The target was a DUF4286 family protein from Shimazuella.

Target sequence: MYIITLILELTPETDYKQIIEFYEKKIALPSLKIPAIERINCVQLISTPYNDYDTRPLRNLFYQIQISFTSEEAVEEALQMPETMGLIQRFIIFSKCKFHFFVGHEHTFYKEQPE

Starting minibinder sequence: SELAEEIEELIDLLAEFLAVSSADDADSEESRERREELAERIREQATRIIERFGPLDYEEIAQFLRENFGDEFDDHEIHSIAFLIAIVLWAFRN

Here is the predicted structure of the unmutated complex.
Amino acid sequence: MYIITLILELTPETDYKQIIEFYEKKIALPSLKIPAIERINCVQLISTPYNDYDTRPLRNLFYQIQISFTSEEAVEEALQMPETMGLIQRFIIFSKCKFHFFVGHEHTFYKEQPE
Amino acid sequence: SELAEEIEELIDLLAEFLAVSSADDADSEESRERREELAERIREQATRIIERFGPLDYEEIAQFLRENFGDEFDDHEIHSIAFLIAIVLWAFRN
């Protein structure tokens, strides 16, 4: 699967709890109505073993959103849709944080059932 | 500059799209038709920018906004607008 990964970074103005709540209650579920989107996975980033001097932007990363699509064309088509543009704009304007955007491939490995 | 005019037009279209999407009548047929029209104009403007200036990345757009709109936008607004524009240009790059 193709995945859009958004990674959110704290700034001094960031209220991370408010941003996470807004995304999960107002953006995530409406986004799932978009046919190209297969699933959304959210990860709250809690801690990192890196020190402050080497990790200044990494220690400020607080949230990860992964949006799964069946193809690269599906990603592009979704981003071109009016509904997707509206959701992206609302989230970006509401959220006083920094955003990082990636498109990638997902490879999933499942635990075998014990016998 | 020519690039400044083209980016300003894209910002205006995106701002109008947000305004229509946020209005009380956003569920109406008229609002949906307006958003579809604006989305087409956004696609056309993005394509024009890419054809004339190439695919601009986030940092190029952010620096451009600081130099040309720094009196109008604060640092957070510059990041948000540059990020949005970068995604739009990326979406229509082909």

Nothing here was measured experimentally; all structures and binding effects are computational predictions.

## Variant 1

Let's talk about the binder replacements R35H, E36Y, S80A and F92M. Originally, R35 and E36 grazed target P82, S80 grazed target I92, and F92 rested against target Q80 and M85. Together, the replacements hurt predicted binding, so the starting design remained the incumbent, the best design so far.

H35 and Y36 both settled against target P82, but M92 found no steady partner, and binder I42 and L84 lost target M85 and I92, respectively. These hydrophobic losses may have outweighed the gains.

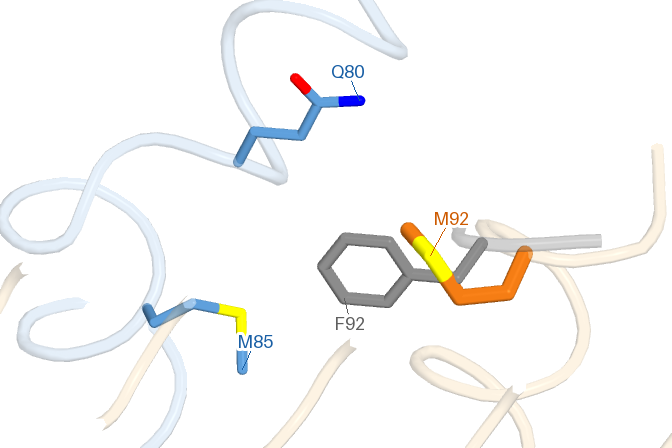
F92M near target Q80 and M85, with the old side chain in gray, the new one in orange and target residues in blue. Here and below, any dashes link polar atoms that lie close in one sampled model; only those that persist from model to model count as bonds in the text.

## Variant 2

W90I, F92Y and N94S altered the binder's C-terminal end. W90 had lain against target V75, L79 and V103, F92 had met Q80 and M85, and N94 had brushed E76. Relative to the incumbent, this made a far poorer predicted binder, and it was dropped.

The variant could not be placed reliably on the target. Possibly isoleucine was too small to cover the hydrophobic patch beneath the tryptophan.

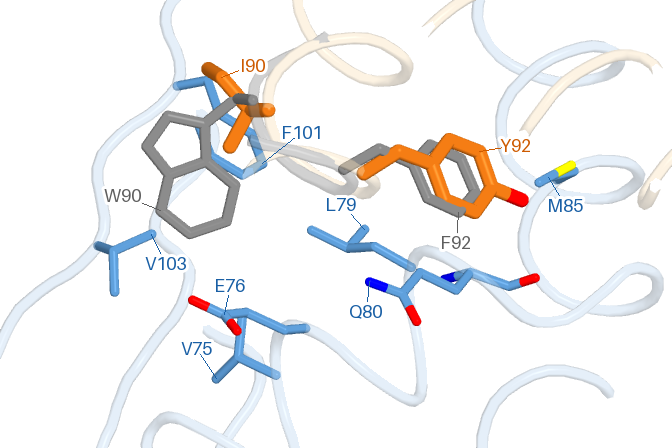
W90I and F92Y overlaid on the incumbent's pose, near target V75, L79, Q80, M85 and V103.

## Variant 3

Next came L18Q, H76E, F83V and A91H. Binder L18 had touched target Q89, R90 and I93, while H76 met K96. F83 had covered target I92 and F99 through F101, and A91 sat against L79. Predicted recognition of the target was far poorer than in the incumbent.

No dependable complex emerged. Shrinking one nonpolar contact while crowding the alanine's site could have spoiled the fit.

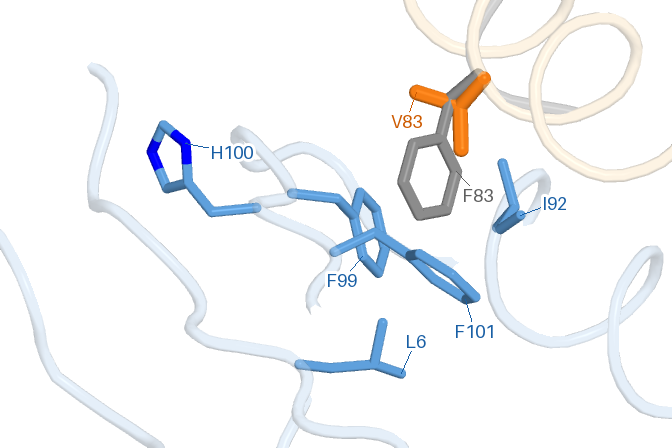
F83V beside target L6, I92, F99, H100 and F101.

## Variant 4

F17I, A39I and I87W spanned three binder helices. F17 had covered target P82, M85 and G86, A39 had touched P82, and I87 had met F101. With these replacements, affinity was expected to fall sharply, and the incumbent stayed.

W87 reached target L6, L79, I88 and F101, and I39 added Q80, but I17 kept only P82. Binder F83 and L84 also lost contacts, suggesting that the bulky tryptophan gained its reach at its neighbors' expense.

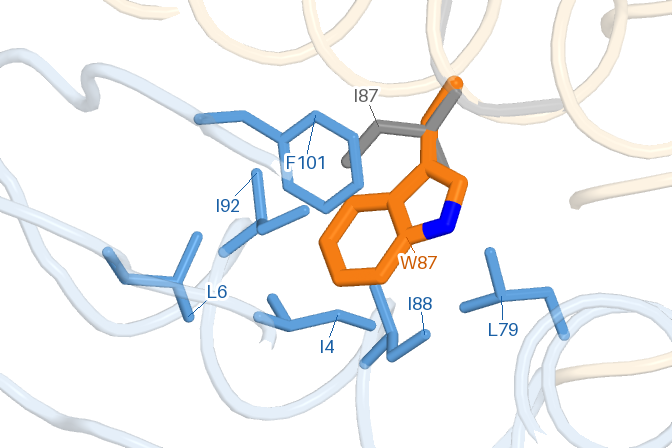
I87W among target L6, L79, I88 and F101.

## Variant 5

This variant combined L14R, L18S, F83Y and L84P. The backbone of binder L14 had hydrogen-bonded to target Q89, L18 and L84 had leaned on that same target helix, and F83 had reached the F99 to F101 strand. It was predicted to bind much more weakly than the incumbent.

R14 bonded to target Q89 and Y83 to the strand's backbone, but S18 made only glancing contact and P84 kept only I92. Proline lacks the amide hydrogen that helices rely on, so it may also have destabilized binder helix 4.

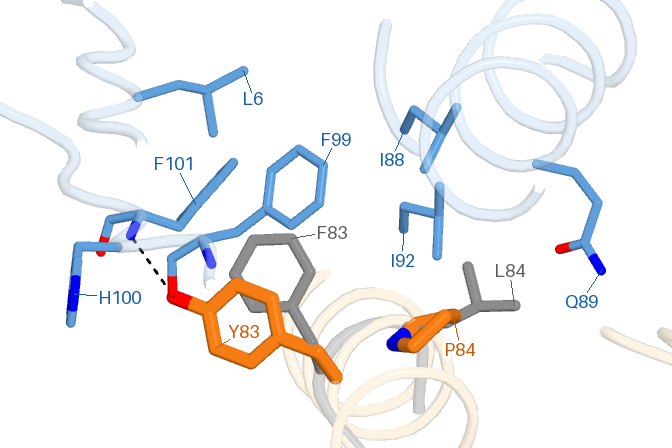
F83Y and L84P facing target Q89, I92, F99, H100 and F101.

## Variant 6

L18A, A39R, I87M and F92L all changed nonpolar binder residues, whose target partners included I93, P82, F101 and M85, respectively. The predictions placed the variant far below the incumbent.

Its position was too uncertain to reveal new contacts. Trimming L18 and F92 while adding a long, charged side chain near target P82 plausibly weakened several patches at once.

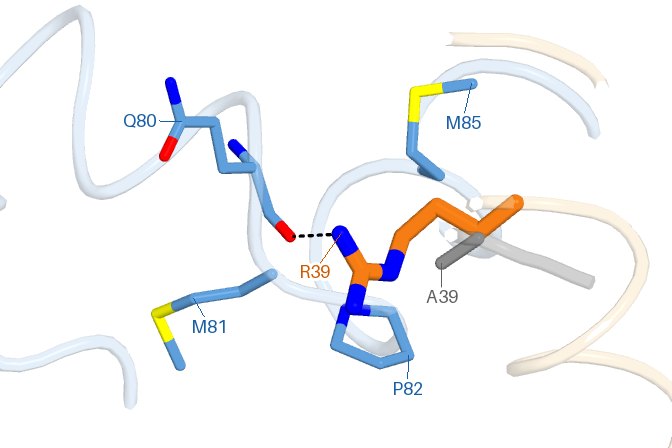
A39R next to target Q80, M81, P82 and M85.

## Variant 7

Consider L18V, E36Q, A91R and R93Q. Binder L18 had rested on the target helix around R90, and E36 had skimmed P82. A91 had touched target L79 and bonded through its backbone to Q80, while R93 formed a salt bridge with E76. The set badly hurt predicted binding and was discarded.

No trustworthy arrangement was found. Glutamine cannot form a salt bridge, and arginine may have been too large and polar for the alanine's place.

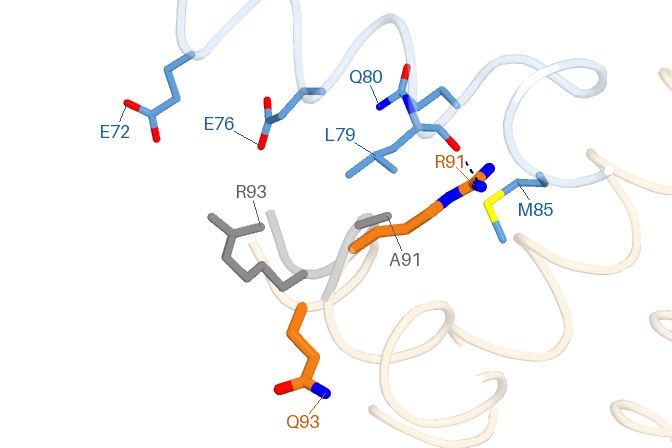
A91R and R93Q near target E76, L79 and Q80.

## Variant 8

E36F, S80L and A91L added hydrophobic bulk. Binder E36 and S80 had only brushed target P82 and I92, whereas A91 had sat directly on L79. The result was a much poorer modelled binder than the incumbent.

All three new side chains made contact, yet position 91 lost its backbone hydrogen bond to target Q80, and binder A39, I42 and W90 each lost a partner. Larger residues may have propped the surfaces apart.

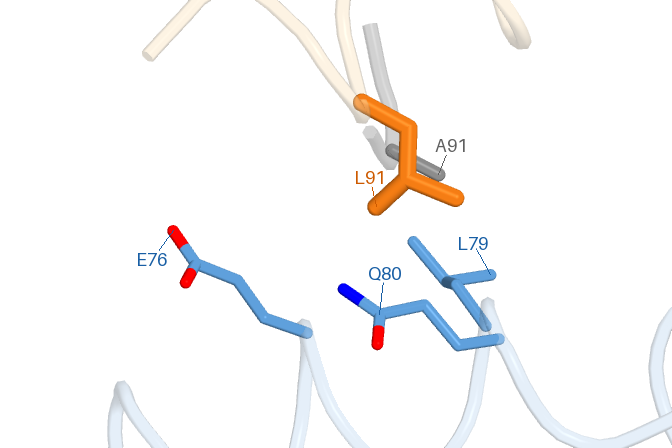
A91L beside target E76, L79 and Q80.

## Variant 9

Before E36L, H76D and L84T, binder E36 had grazed target P82, H76 had leaned on K96, and L84 had met Q89 and I92. Predicted recognition was about equal to that of the incumbent, which was retained.

The new residues made only faint contact: L36 with target P82, D76 with E13, and T84 with Q89 and I92. The original packing at positions 76 and 84 therefore seemed dispensable in this combination.

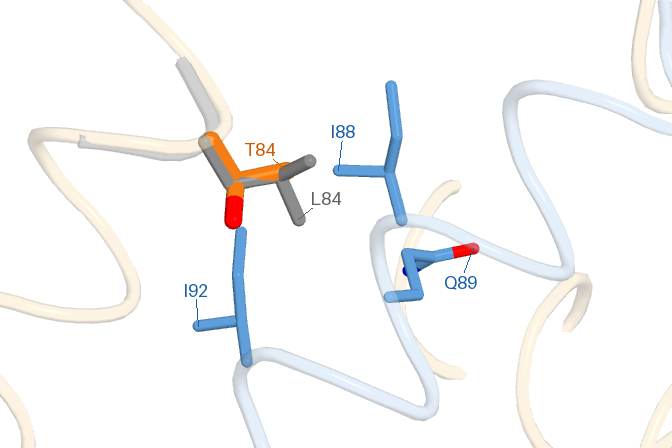
L84T facing target I88, Q89 and I92.

## Variant 10

E36A, F83I, F92E and N94D removed two binder rings, F83 from target I92 and the F99 to F101 strand, and F92 from Q80 and M85. E36 and N94 had lightly touched target P82 and E76. Affinity was expected to stay roughly unchanged, and the replacements were not kept.

I83 held only target I92, D94 put a negative charge near E76, and binder R93 lost its salt bridge. New hydrogen bonds may have compensated, from binder E92 and R43 to target Q80 and from S80 to the backbone of target I92.

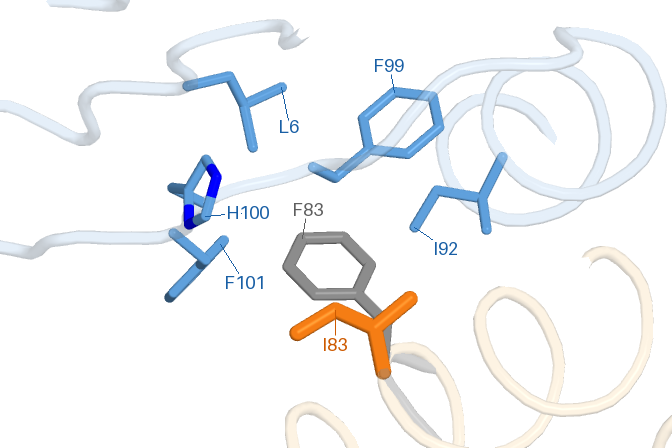
F83I near target I92, F99, H100 and F101.

## Variant 11

F17K, L84K and A91E introduced charges. Binder F17 had covered target P82, M85 and G86, L84 had touched Q89 and I92, and A91 had met L79. The variant was a far weaker predicted binder than the incumbent.

It had no reliable placement. Burying charges against largely nonpolar surfaces strips away their water with little in return, which was a likely cause.

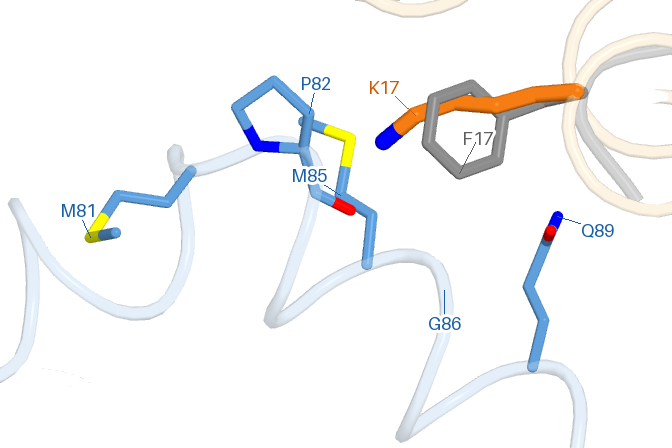
F17K superimposed on the incumbent's pose, near target P82, M85 and G86.

## Variant 12

F83A, I87L and R93M changed the two binder residues resting on target F101 and the arginine paired with target E76. The calculations put this variant far beneath the incumbent.

New contacts could not be assigned with confidence. Variant 10 had tolerated isoleucine at 83 and loss of the salt bridge, so the deeper cut to alanine, the altered shape at 87 or a lack of compensating bonds might explain the difference.

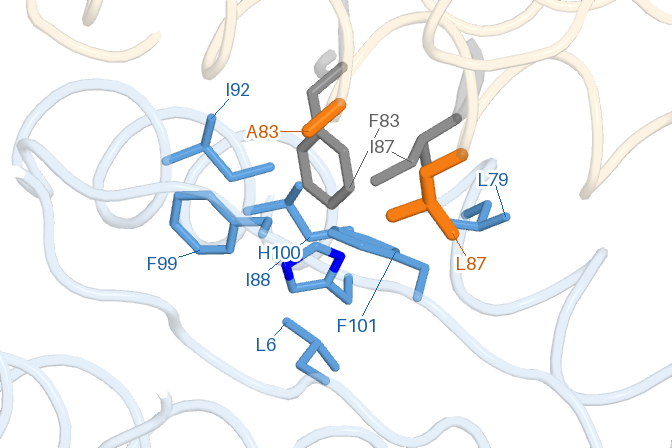
F83A and I87L among target I88, I92, F99 and F101.

## Variant 13

Now take F17L, E36R, A39M and N94H. Binder F17 had spanned target P82, M85 and G86, A39 had reached only P82, and E36 and N94 had skimmed P82 and E76. The combination helped predicted binding and became the new incumbent.

M39 stretched across target Q80, M81, P82 and M85, while L17 kept M85, and R36 and H94 stayed peripheral. Target M85 also exchanged binder I42 and F92 for L14 and V88. Flexible methionine probably followed this surface better than alanine could, although its effect was not isolated.

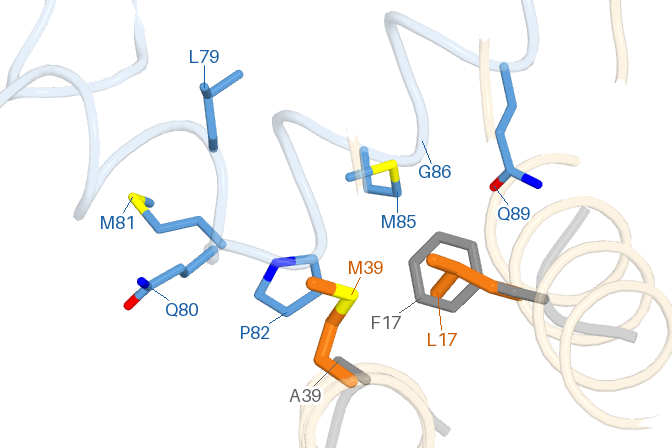
A39M and F17L around target Q80, M81, P82 and M85.

## Variant 14

S21H, F83K and L84K were made on the new incumbent. Binder S21 had grazed target G86, F83 had lain on I92, F99 and F101, and L84 had met Q89 and I92. The variant was predicted to be a far poorer binder and was set aside.

H21 contacted target G86, and the lysines hydrogen-bonded to the C97 backbone and Q89. However, binder H79 lost its hold on target K98 and F99, including a backbone hydrogen bond. That loss and the charges beside target I92 probably outweighed the new bonds.

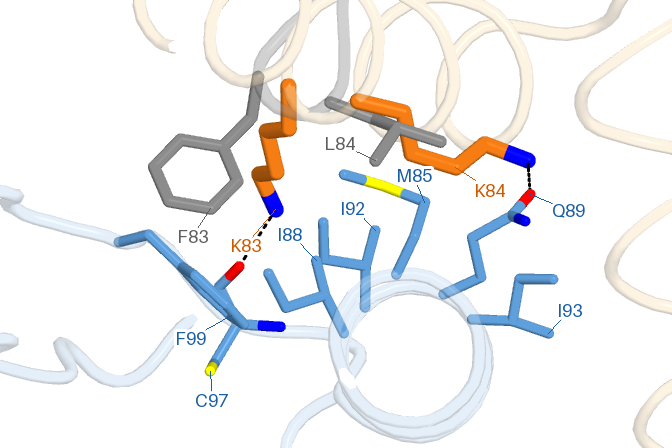
F83K and L84K near target Q89, I92, C97 and F99.

## Variant 15

S80F, F83W and F92L all lay in binder helix 4. S80 had brushed target I92, F83 had covered I92, F99 and F101, and F92 had touched Q80. Modelled recognition was much poorer than in the incumbent.

F80 met target I88, Q89 and I92, W83 added L6, and L92 moved to V75 and E76. The binder shifted, and its L14 and L18 both lost target Q89. The two large rings may have forced this rearrangement.

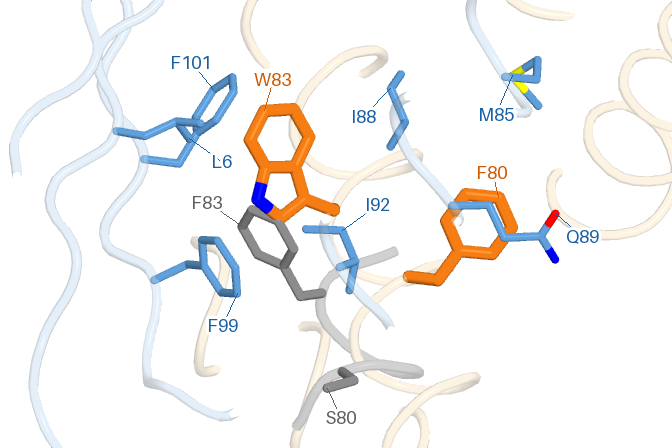
F83W and S80F beside target L6, I88, Q89, I92, F99 and F101.

## Variant 16

Before L18H, L84I and W90Y, binder L18 had touched target Q89 and I93, L84 had met Q89 and I92, and W90 had rested on L79 and V103. With these replacements, affinity was expected to increase, and all three were carried forward.

Y90 kept the tryptophan's partners and added target F101, I84 preserved the leucine's contacts, and H18 retained only I93. Binder I87 also gained target I88. Modest reshaping may have seated helix 4 better, but no single replacement could be credited.

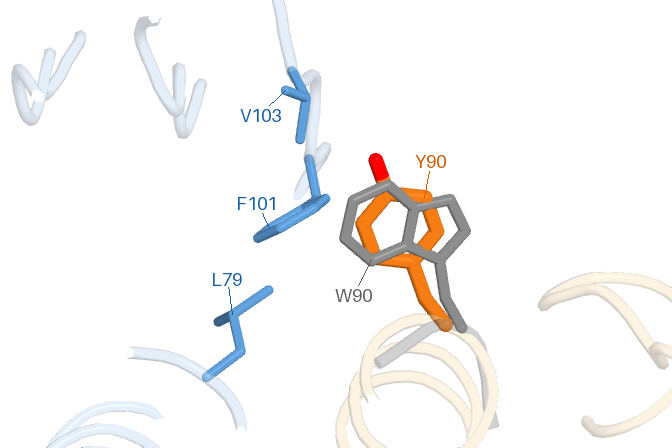
W90Y against target L79, F101 and V103.

## Variant 17

This variant carried L14E, F83Y and Y90P. Binder L14 had bonded through its backbone to target Q89, F83 had nestled among L6, I92 and F99 through F101, and Y90 had covered L79, F101 and V103. It was predicted to bind far more weakly than the incumbent.

No credible complex was obtained. Proline removed an aromatic contact and may have distorted helix 4. F83Y accompanied a proline both times it appeared, so its own effect remained unknown.

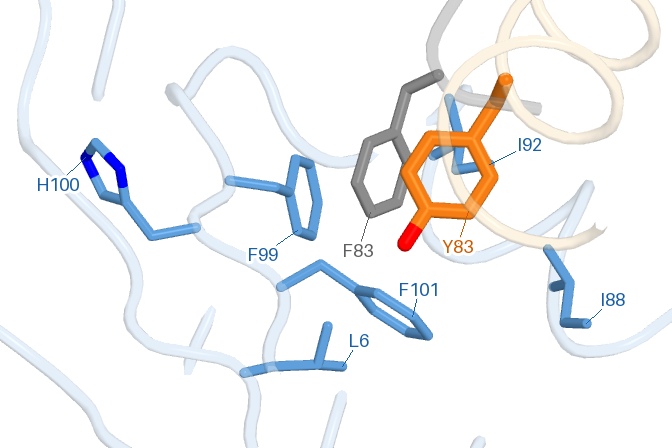
F83Y among target L6, I92, F99, H100 and F101.

## What the predictions favored

The best design was variant 16, carrying F17L, L18H, E36R, A39M, L84I, W90Y and N94H. It had a confidently modelled interface and far better predicted binding than the start.

Final sequence: SELAEEIEELIDLLAELHAVSSADDADSEESRERRRELMERIREQATRIIERFGPLDYEEIAQFLRENFGDEFDDHEIHSIAFIIAIVLYAFRH

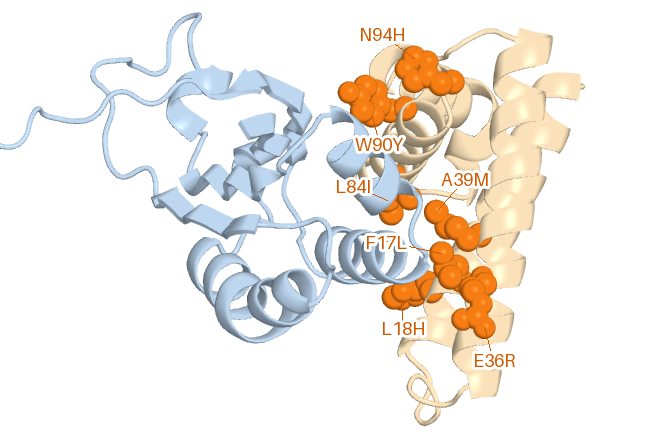
The final complex, with the target in pale blue, the binder in pale orange and side chains that differ from the start as orange spheres.

The predictions favored a closely fitted hydrophobic face on binder helix 4. That meant phenylalanine at 83 against target I92 and the F99 to F101 strand, medium aliphatic residues at 84, 87 and 88, an aromatic ring at 90 over target L79, F101 and V103, and a small alanine at 91. On the neighboring helices, methionine at 39 and leucine at 17 covered the region around target M85.

Polar contacts framed this core. Binder H79 bonded to the backbone of target F99, the L14 backbone to Q89, R43 and the A91 backbone to Q80, and R93 and H94 to E76. Binder positions 36, 76 and 92 appeared more permissive.

The predictions disfavored combinations with proline in helix 4, charges at 17, 83, 84 or 91, very small residues at 83, or extra bulk at 80, 87 or 91. Because replacements always came in groups, these preferences are inferences. Added contacts alone often brought no predicted benefit, and both improvements came with the hydrophobic core largely preserved.